Side-chain changes in a minibinder against a Streptomyces DUF6193 protein

The binder covered a surface made of a proline-rich segment near the target's N-terminus, a helix bearing aromatic side chains, and a neighbouring strand and loop, with arginines around the edges. The target was a DUF6193 family natural product biosynthesis protein from an unclassified Streptomyces, and the binder was a helical miniprotein of 64 residues. All structures and binding outcomes here were computed, not measured.

Target sequence: MSEPDAPLPPRRPLPPKPELPDMAEARRRGPAAEVEARWLSLRLAWEWYRSVHGAGVGRRGTIALMEAAMADPVLRQFYPHTSHYNLHFSSTTERIYPKVAPYVMPLGDGRFRVLGANPPVDEEVDTAEEAVALVVARLAPGTPLAATGRPWDAPPTG

Starting binder: HHFHDEDLSEEEKEAIERIRELAEYMLEAGFDKDVTIDLVDEAVYEGGLSEDVFEELKEEVRSS

1. Met26Ile altered a residue in the binder's first helix that rested against target Trp48. In summary, the prediction was a large setback. Isoleucine still reached Trp48, but binder Asp32 and Asp34 lost polar contacts. A side chain branched near the backbone may have fitted less easily than flexible methionine.

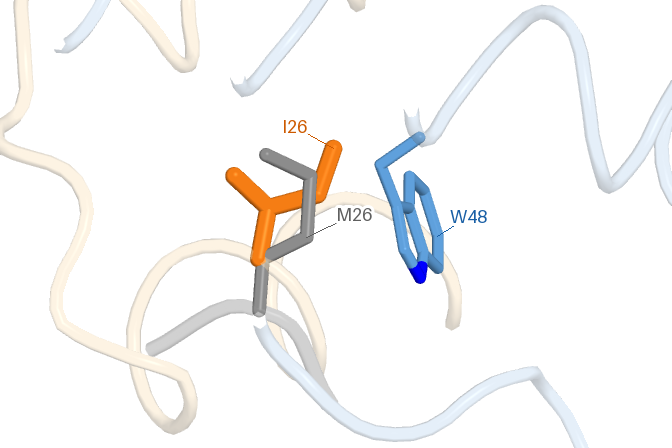
Met26Ile beside target Trp48, with the old side chain gray, the new one orange and the target's residues blue. Only one of the repeated predictions is pictured each time, with dashes for its possible hydrogen bonds; the description keeps to bonds found in a majority of the models.

2. Gly30Met replaced a binder loop glycine that only grazed target Lys17 and Leu20. The complex was predicted to form less readily. Methionine merely brushed Leu20, and the same Asp32 and Asp34 contacts disappeared. The loop perhaps needed glycine's backbone freedom.

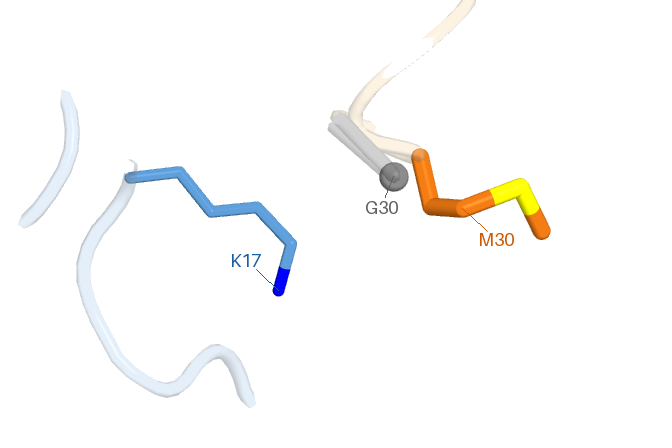
Gly30Met with target Lys17.

3. Ala43Leu enlarged a residue in the binder's second helix whose backbone hydrogen-bonded to target Tyr49. The computed verdict for binding was severe impairment. Leucine leaned on Tyr49, while binder Glu46 stopped packing against that ring, suggesting that the added bulk disturbed a useful arrangement.

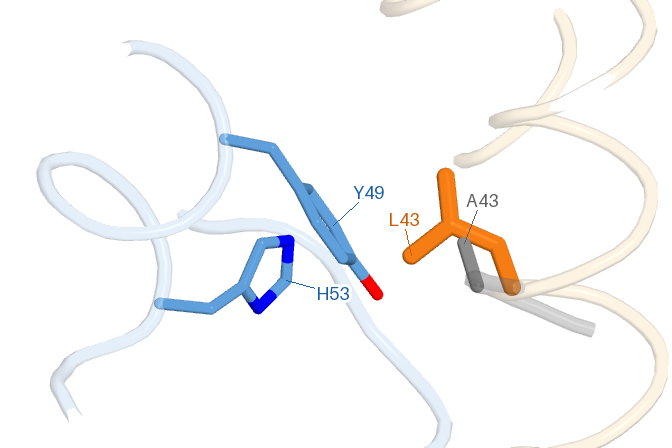
Ala43Leu with target Tyr49 and His53.

4. Tyr25Ile and Phe31Val came together. Binder Tyr25 had touched target Arg12, Leu14 and Trp48 and hydrogen-bonded to the Pro15 backbone, while Phe31 lay among target Lys17, Pro18, Leu20, Ala45 and Trp48. The pair amounted to a large predicted setback. No reliable bound arrangement emerged. Lost aromatic packing was a plausible cause, but this variant could not separate the changes.

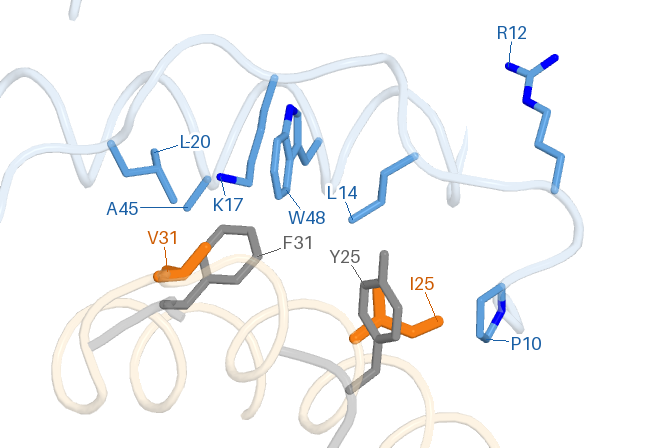
Tyr25Ile and Phe31Val with target residues including Leu14, Leu20, Ala45 and Trp48.

5. Gly47Phe put a ring at a second-helix position that had no lasting contact with the target. The complex was expected to form much less readily. Phenylalanine reached target Pro7, Leu8, Pro9 and His53, but binder Phe31, Asp32 and Asp34 lost contacts. New packing at one end of the helix may have unsettled the other.

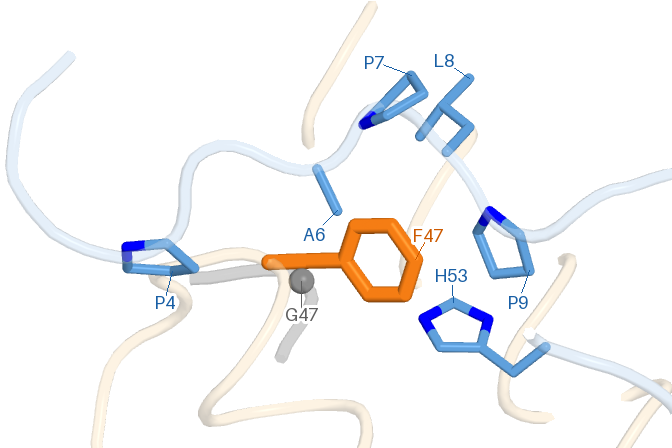
Gly47Phe with target residues including Pro7, Leu8, Pro9 and His53.

6. Asp41Glu and Glu42Gln altered neighbours in the second helix. Binder Asp41 had scarcely reached target Thr82, Ser83 and His84. Binder Glu42 had packed against target Trp46, Tyr49 and His84 and hydrogen-bonded to the backbone of His84 and Tyr85. The predicted verdict was improvement, and this became the best design so far. Glu41 hydrogen-bonded to Ser83 and His84, while Gln42 lay against Trp46, Tyr49 and Tyr85 and kept the Tyr85 backbone bond. Glutamate's longer reach, a neutral amide among aromatic rings, or both could have helped.

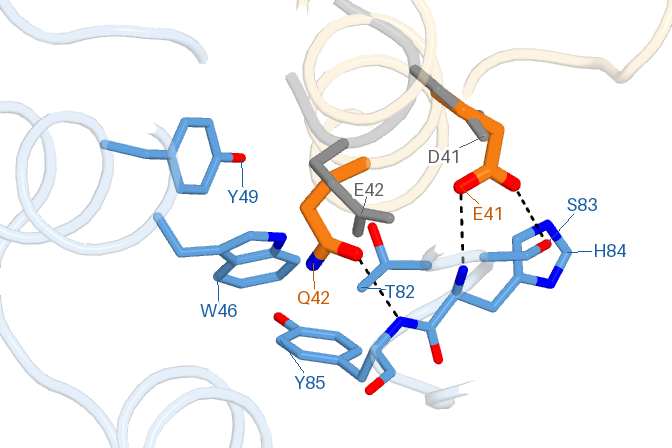
Asp41Glu and Glu42Gln with target Trp46, Tyr49 and Thr82 through Tyr85.

7. Val35Tyr, made on that new design, enlarged a second-helix residue nestled against target Arg38, Ser41 and Leu42. The computed result was a large setback. Tyrosine reached target Met23 but left Leu42, and binder Asp38 lost its hydrogen bond to the backbone of target Thr82. The ring was probably too large for the site.

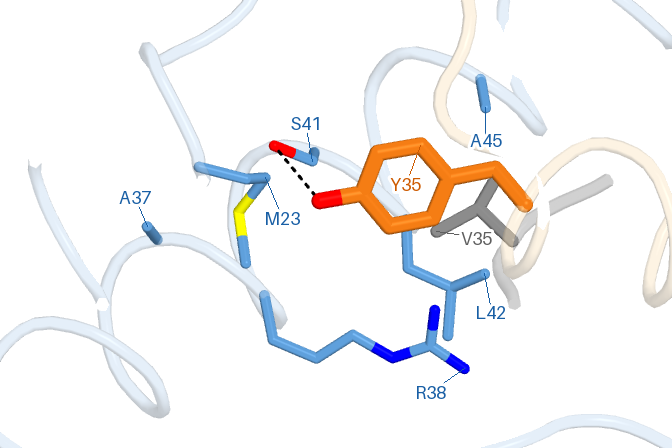
Val35Tyr with target residues including Met23, Arg38, Ser41 and Leu42.

8. Leu39Phe was paired with Glu46His. Binder Leu39 had sat against target Ala45, Trp46 and Tyr49, while Glu46 hydrogen-bonded to target Tyr49 and Tyr85 and formed a salt bridge with Arg59. The complex was predicted to form far less readily. The binder could not be placed with confidence, so crowding at position 39 and loss of charge at 46 remained only possible explanations.

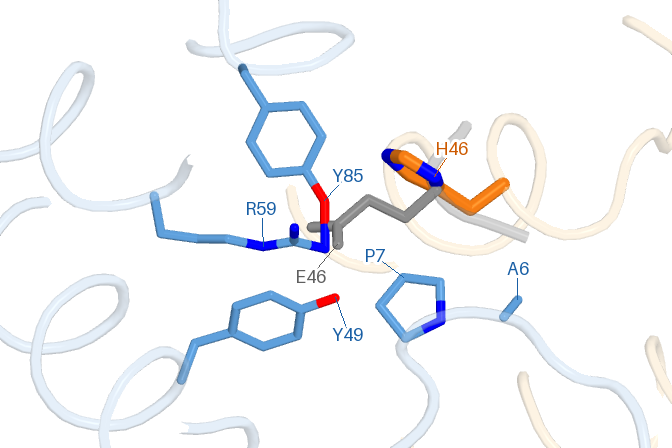
Glu46His with target residues including Tyr49, Arg59 and Tyr85.

9. Ile37Leu reshaped a second-helix side chain that lightly touched target Arg95. The verdict for modelled binding was essentially no change. Leucine packed more closely against Arg95, apparently to little benefit, and isoleucine was kept.

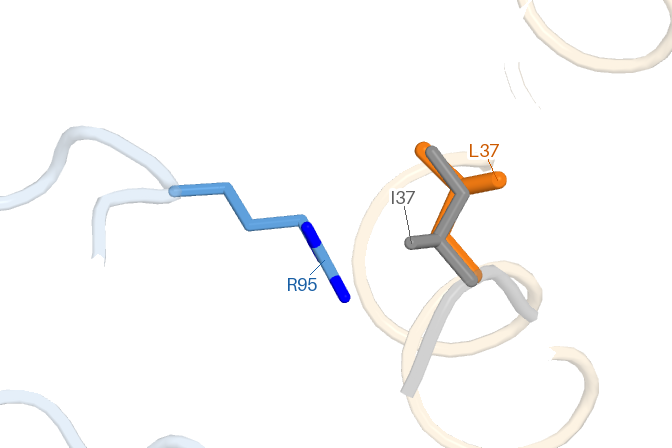
Ile37Leu with target Arg95.

10. Val35Thr exchanged a methyl group for a hydroxyl where the binder's valine met target Arg38, Ser41 and Leu42. The prediction was an improvement, making this the best design so far. Threonine kept the Leu42 packing and hydrogen-bonded to Arg38 and Ser41. Binder Asp32 also gained polar contacts with those two residues, and Asp34 bonded to target Tyr79. A polar side chain of valine's size likely suited this tight, partly polar site.

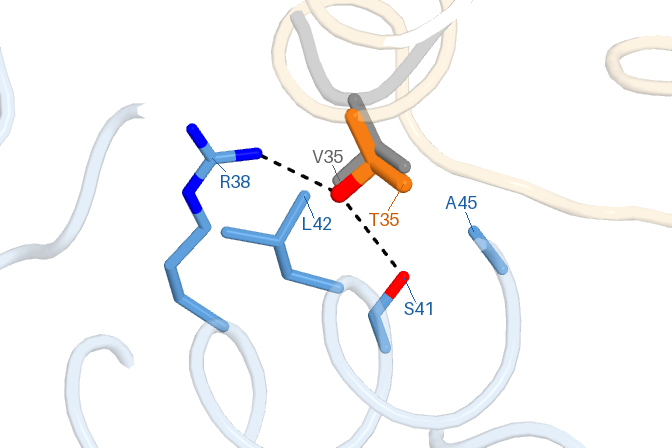
Val35Thr with target Arg38, Ser41, Leu42 and Ala45.

11. Asp5Glu and Glu60Gln altered the binder's opening loop and third helix, at positions without persistent target contacts. The complex was expected to form about as readily as before. Neither new residue engaged the target, which probably explained the result, and neither was kept.

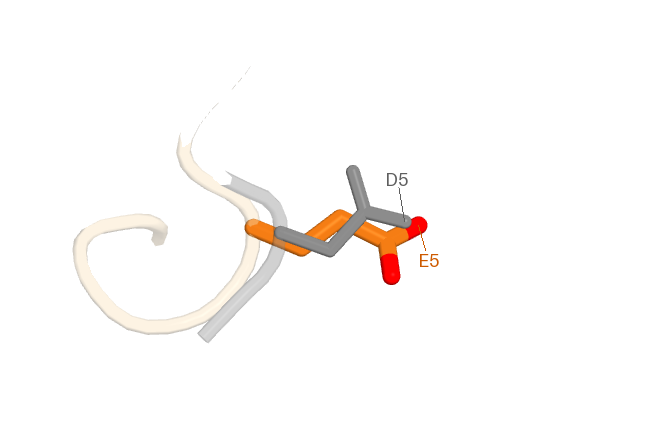
Asp5Glu, with no target residue near enough to be drawn.

12. Tyr25Asn removed the binder ring that lay against target Leu14 and Trp48 and hydrogen-bonded to the Pro15 backbone. The predicted verdict was no appreciable change, and tyrosine stayed. Asparagine retained only the Leu14 contact, but binder Leu22 now met target Tyr49 and binder Phe31 met Trp48, possibly compensating.

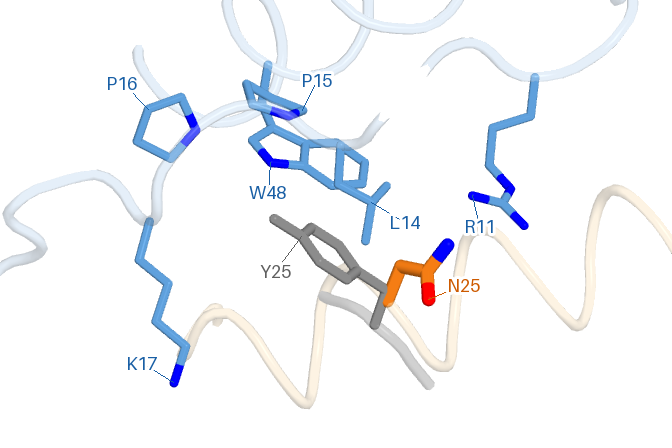
Tyr25Asn with target residues including Leu14, Pro15 and Trp48.

13. Asp34Asn accompanied Tyr45Phe. Binder Asp34 had hydrogen-bonded to target Tyr79, and binder Tyr45 had rested on target His84 and Tyr85. In sum, the pair was computed to be neutral and was not carried forward. Those contacts survived, and Asn34 also touched target Arg95, suggesting that neither the charge nor the hydroxyl was essential.

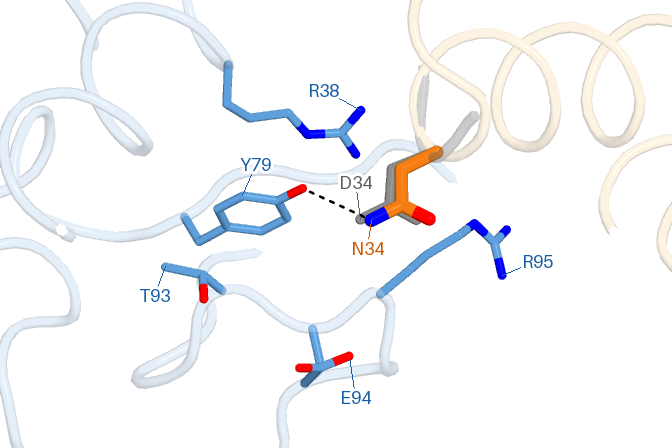
Asp34Asn with target residues including Arg38, Tyr79 and Arg95.

14. Leu39Ala shortened the binder side chain seated on target Ala45, Trp46 and Tyr49. The complex was predicted to form much less readily. Alanine made no consistent target contact, while the rest of the interface barely changed. This pointed to leucine's cover of the hydrophobic patch as a main support of the modelled complex.

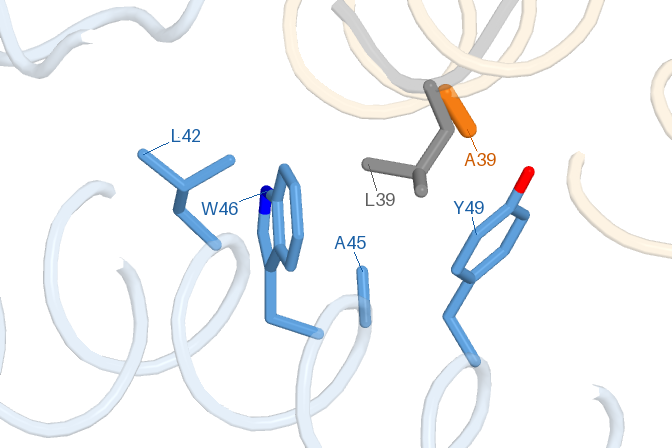
Leu39Ala with target Leu42, Ala45, Trp46 and Tyr49.

15. Gln42Glu and Glu46Asp restored one acid and shortened another. Binder Gln42 had contacted target Trp46, Tyr49 and Tyr85, while Glu46 reached target Pro7, Tyr49, Tyr85 and Arg59. The computed verdict was impairment. Glu42 added hydrogen bonds to the target's backbone. Asp46 still bonded to both tyrosines but lost the Arg59 salt bridge and the packing against Pro7 and Tyr49. Either the shorter reach or the return of charge among the rings might have been responsible.

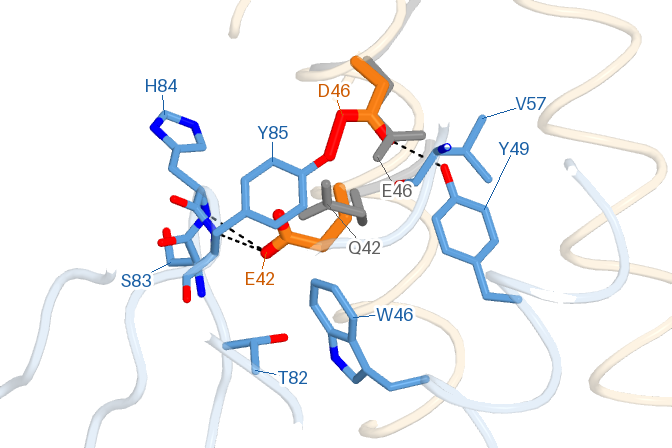
Gln42Glu and Glu46Asp with target residues including Trp46, Tyr49, His84 and Tyr85.

16. Glu11Asn was combined with Tyr45Trp. Binder Glu11 had no regular partner on the target, whereas Tyr45 lay against target His84 and Tyr85. The prediction was neutral overall, and neither change was kept. Asn11 hydrogen-bonded to the backbone of target Ala6, and tryptophan kept tyrosine's partners. Position 45 seemed to accept various aromatic rings.

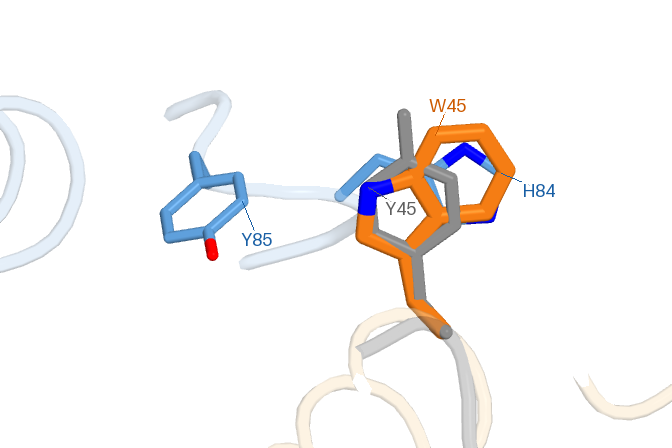
Tyr45Trp with target His84 and Tyr85.

17. Tyr25Ala and Ala29Gly trimmed the binder's first helix, where Tyr25 contacted target Leu14, Pro15 and Trp48, and Ala29 contacted target Lys17. The complex was expected to form about as readily, so the best design so far stood. Ala25 only skimmed Leu14, and Gly29 hardly reached target Leu20. This tolerance hinted that the setback in variant 4 came from Phe31Val or from isoleucine's shape, rather than simply from losing tyrosine.

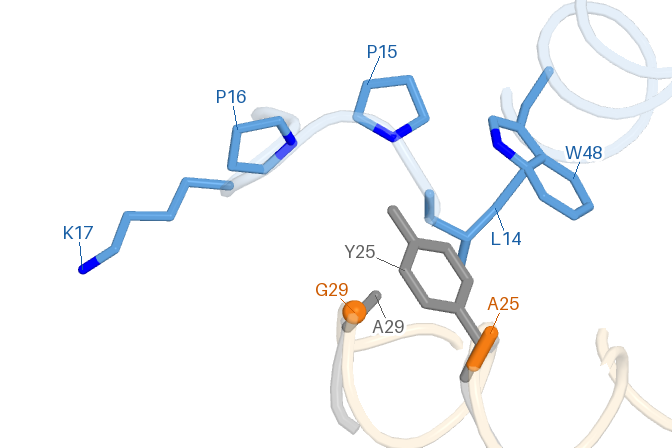
Tyr25Ala and Ala29Gly with target Leu14 through Lys17 and Trp48.

18. Glu14Trp and Thr35Phe introduced two rings. Binder Glu14 had formed a salt bridge with target Arg11, while Thr35 hydrogen-bonded to target Arg38 and Ser41 and touched Leu42. The predicted verdict was severe impairment. The rings met the same partners without the polar bonds, and binder Asp32 lost its salt bridge to Arg38. Bulk at position 35 was the likelier cause, given Val35Tyr, although Glu14Trp was never tested alone.

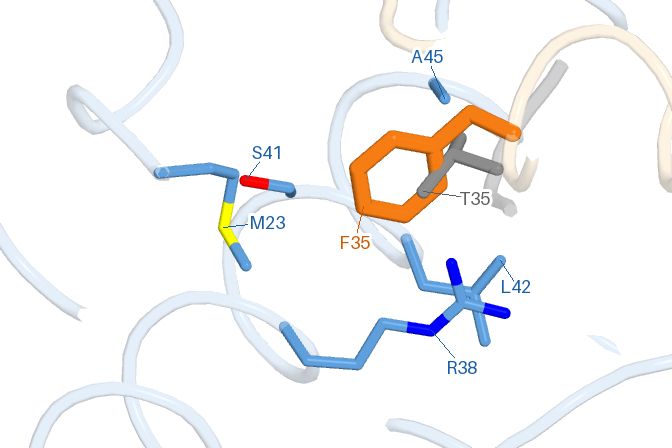
Thr35Phe with target Met23, Arg38, Ser41, Leu42 and Ala45.

The best design overall was variant 10, which carried Val35Thr, Asp41Glu and Glu42Gln and was predicted to bind better than the starting binder, with a confidently modelled interface.

Final binder: HHFHDEDLSEEEKEAIERIRELAEYMLEAGFDKDTTIDLVEQAVYEGGLSEDVFEELKEEVRSS

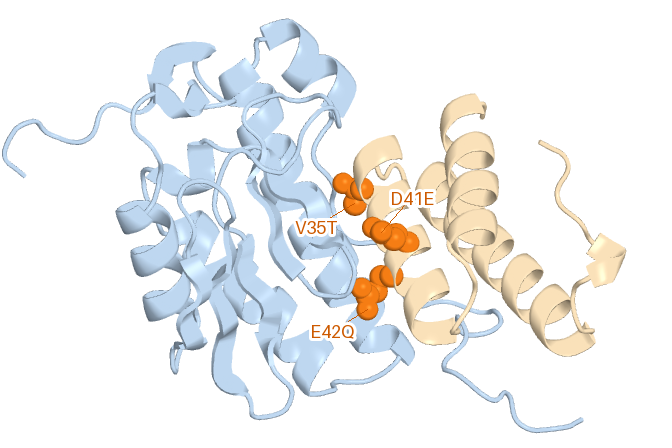
The final complex, with the target pale blue, the binder pale orange and the side chains from Val35Thr, Asp41Glu and Glu42Gln as orange spheres.

The predictions favored a binder anchored by its second helix. Position 39 called for a leucine-sized hydrophobic side chain against target Ala45, Trp46 and Tyr49, and position 35 for a small one able to hydrogen-bond to target Arg38 and Ser41. Binder Glu41 and Gln42 were favored as a pair beside target Ser83 through Tyr85. Paired changes also suggested keeping a long acid at 46 to reach target Arg59, and phenylalanine at 31. Binder Asp38 bridged target Arg38 and Arg95 but was never varied.

Binder positions 25, 34, 37 and 45 were more forgiving, although only aromatic residues were tried at 45. The predictions favored retaining the binder's Met26 and Gly30, and avoiding both a shortened side chain at 39 and added bulk at 35, 43 or 47, even where that bulk made new contacts.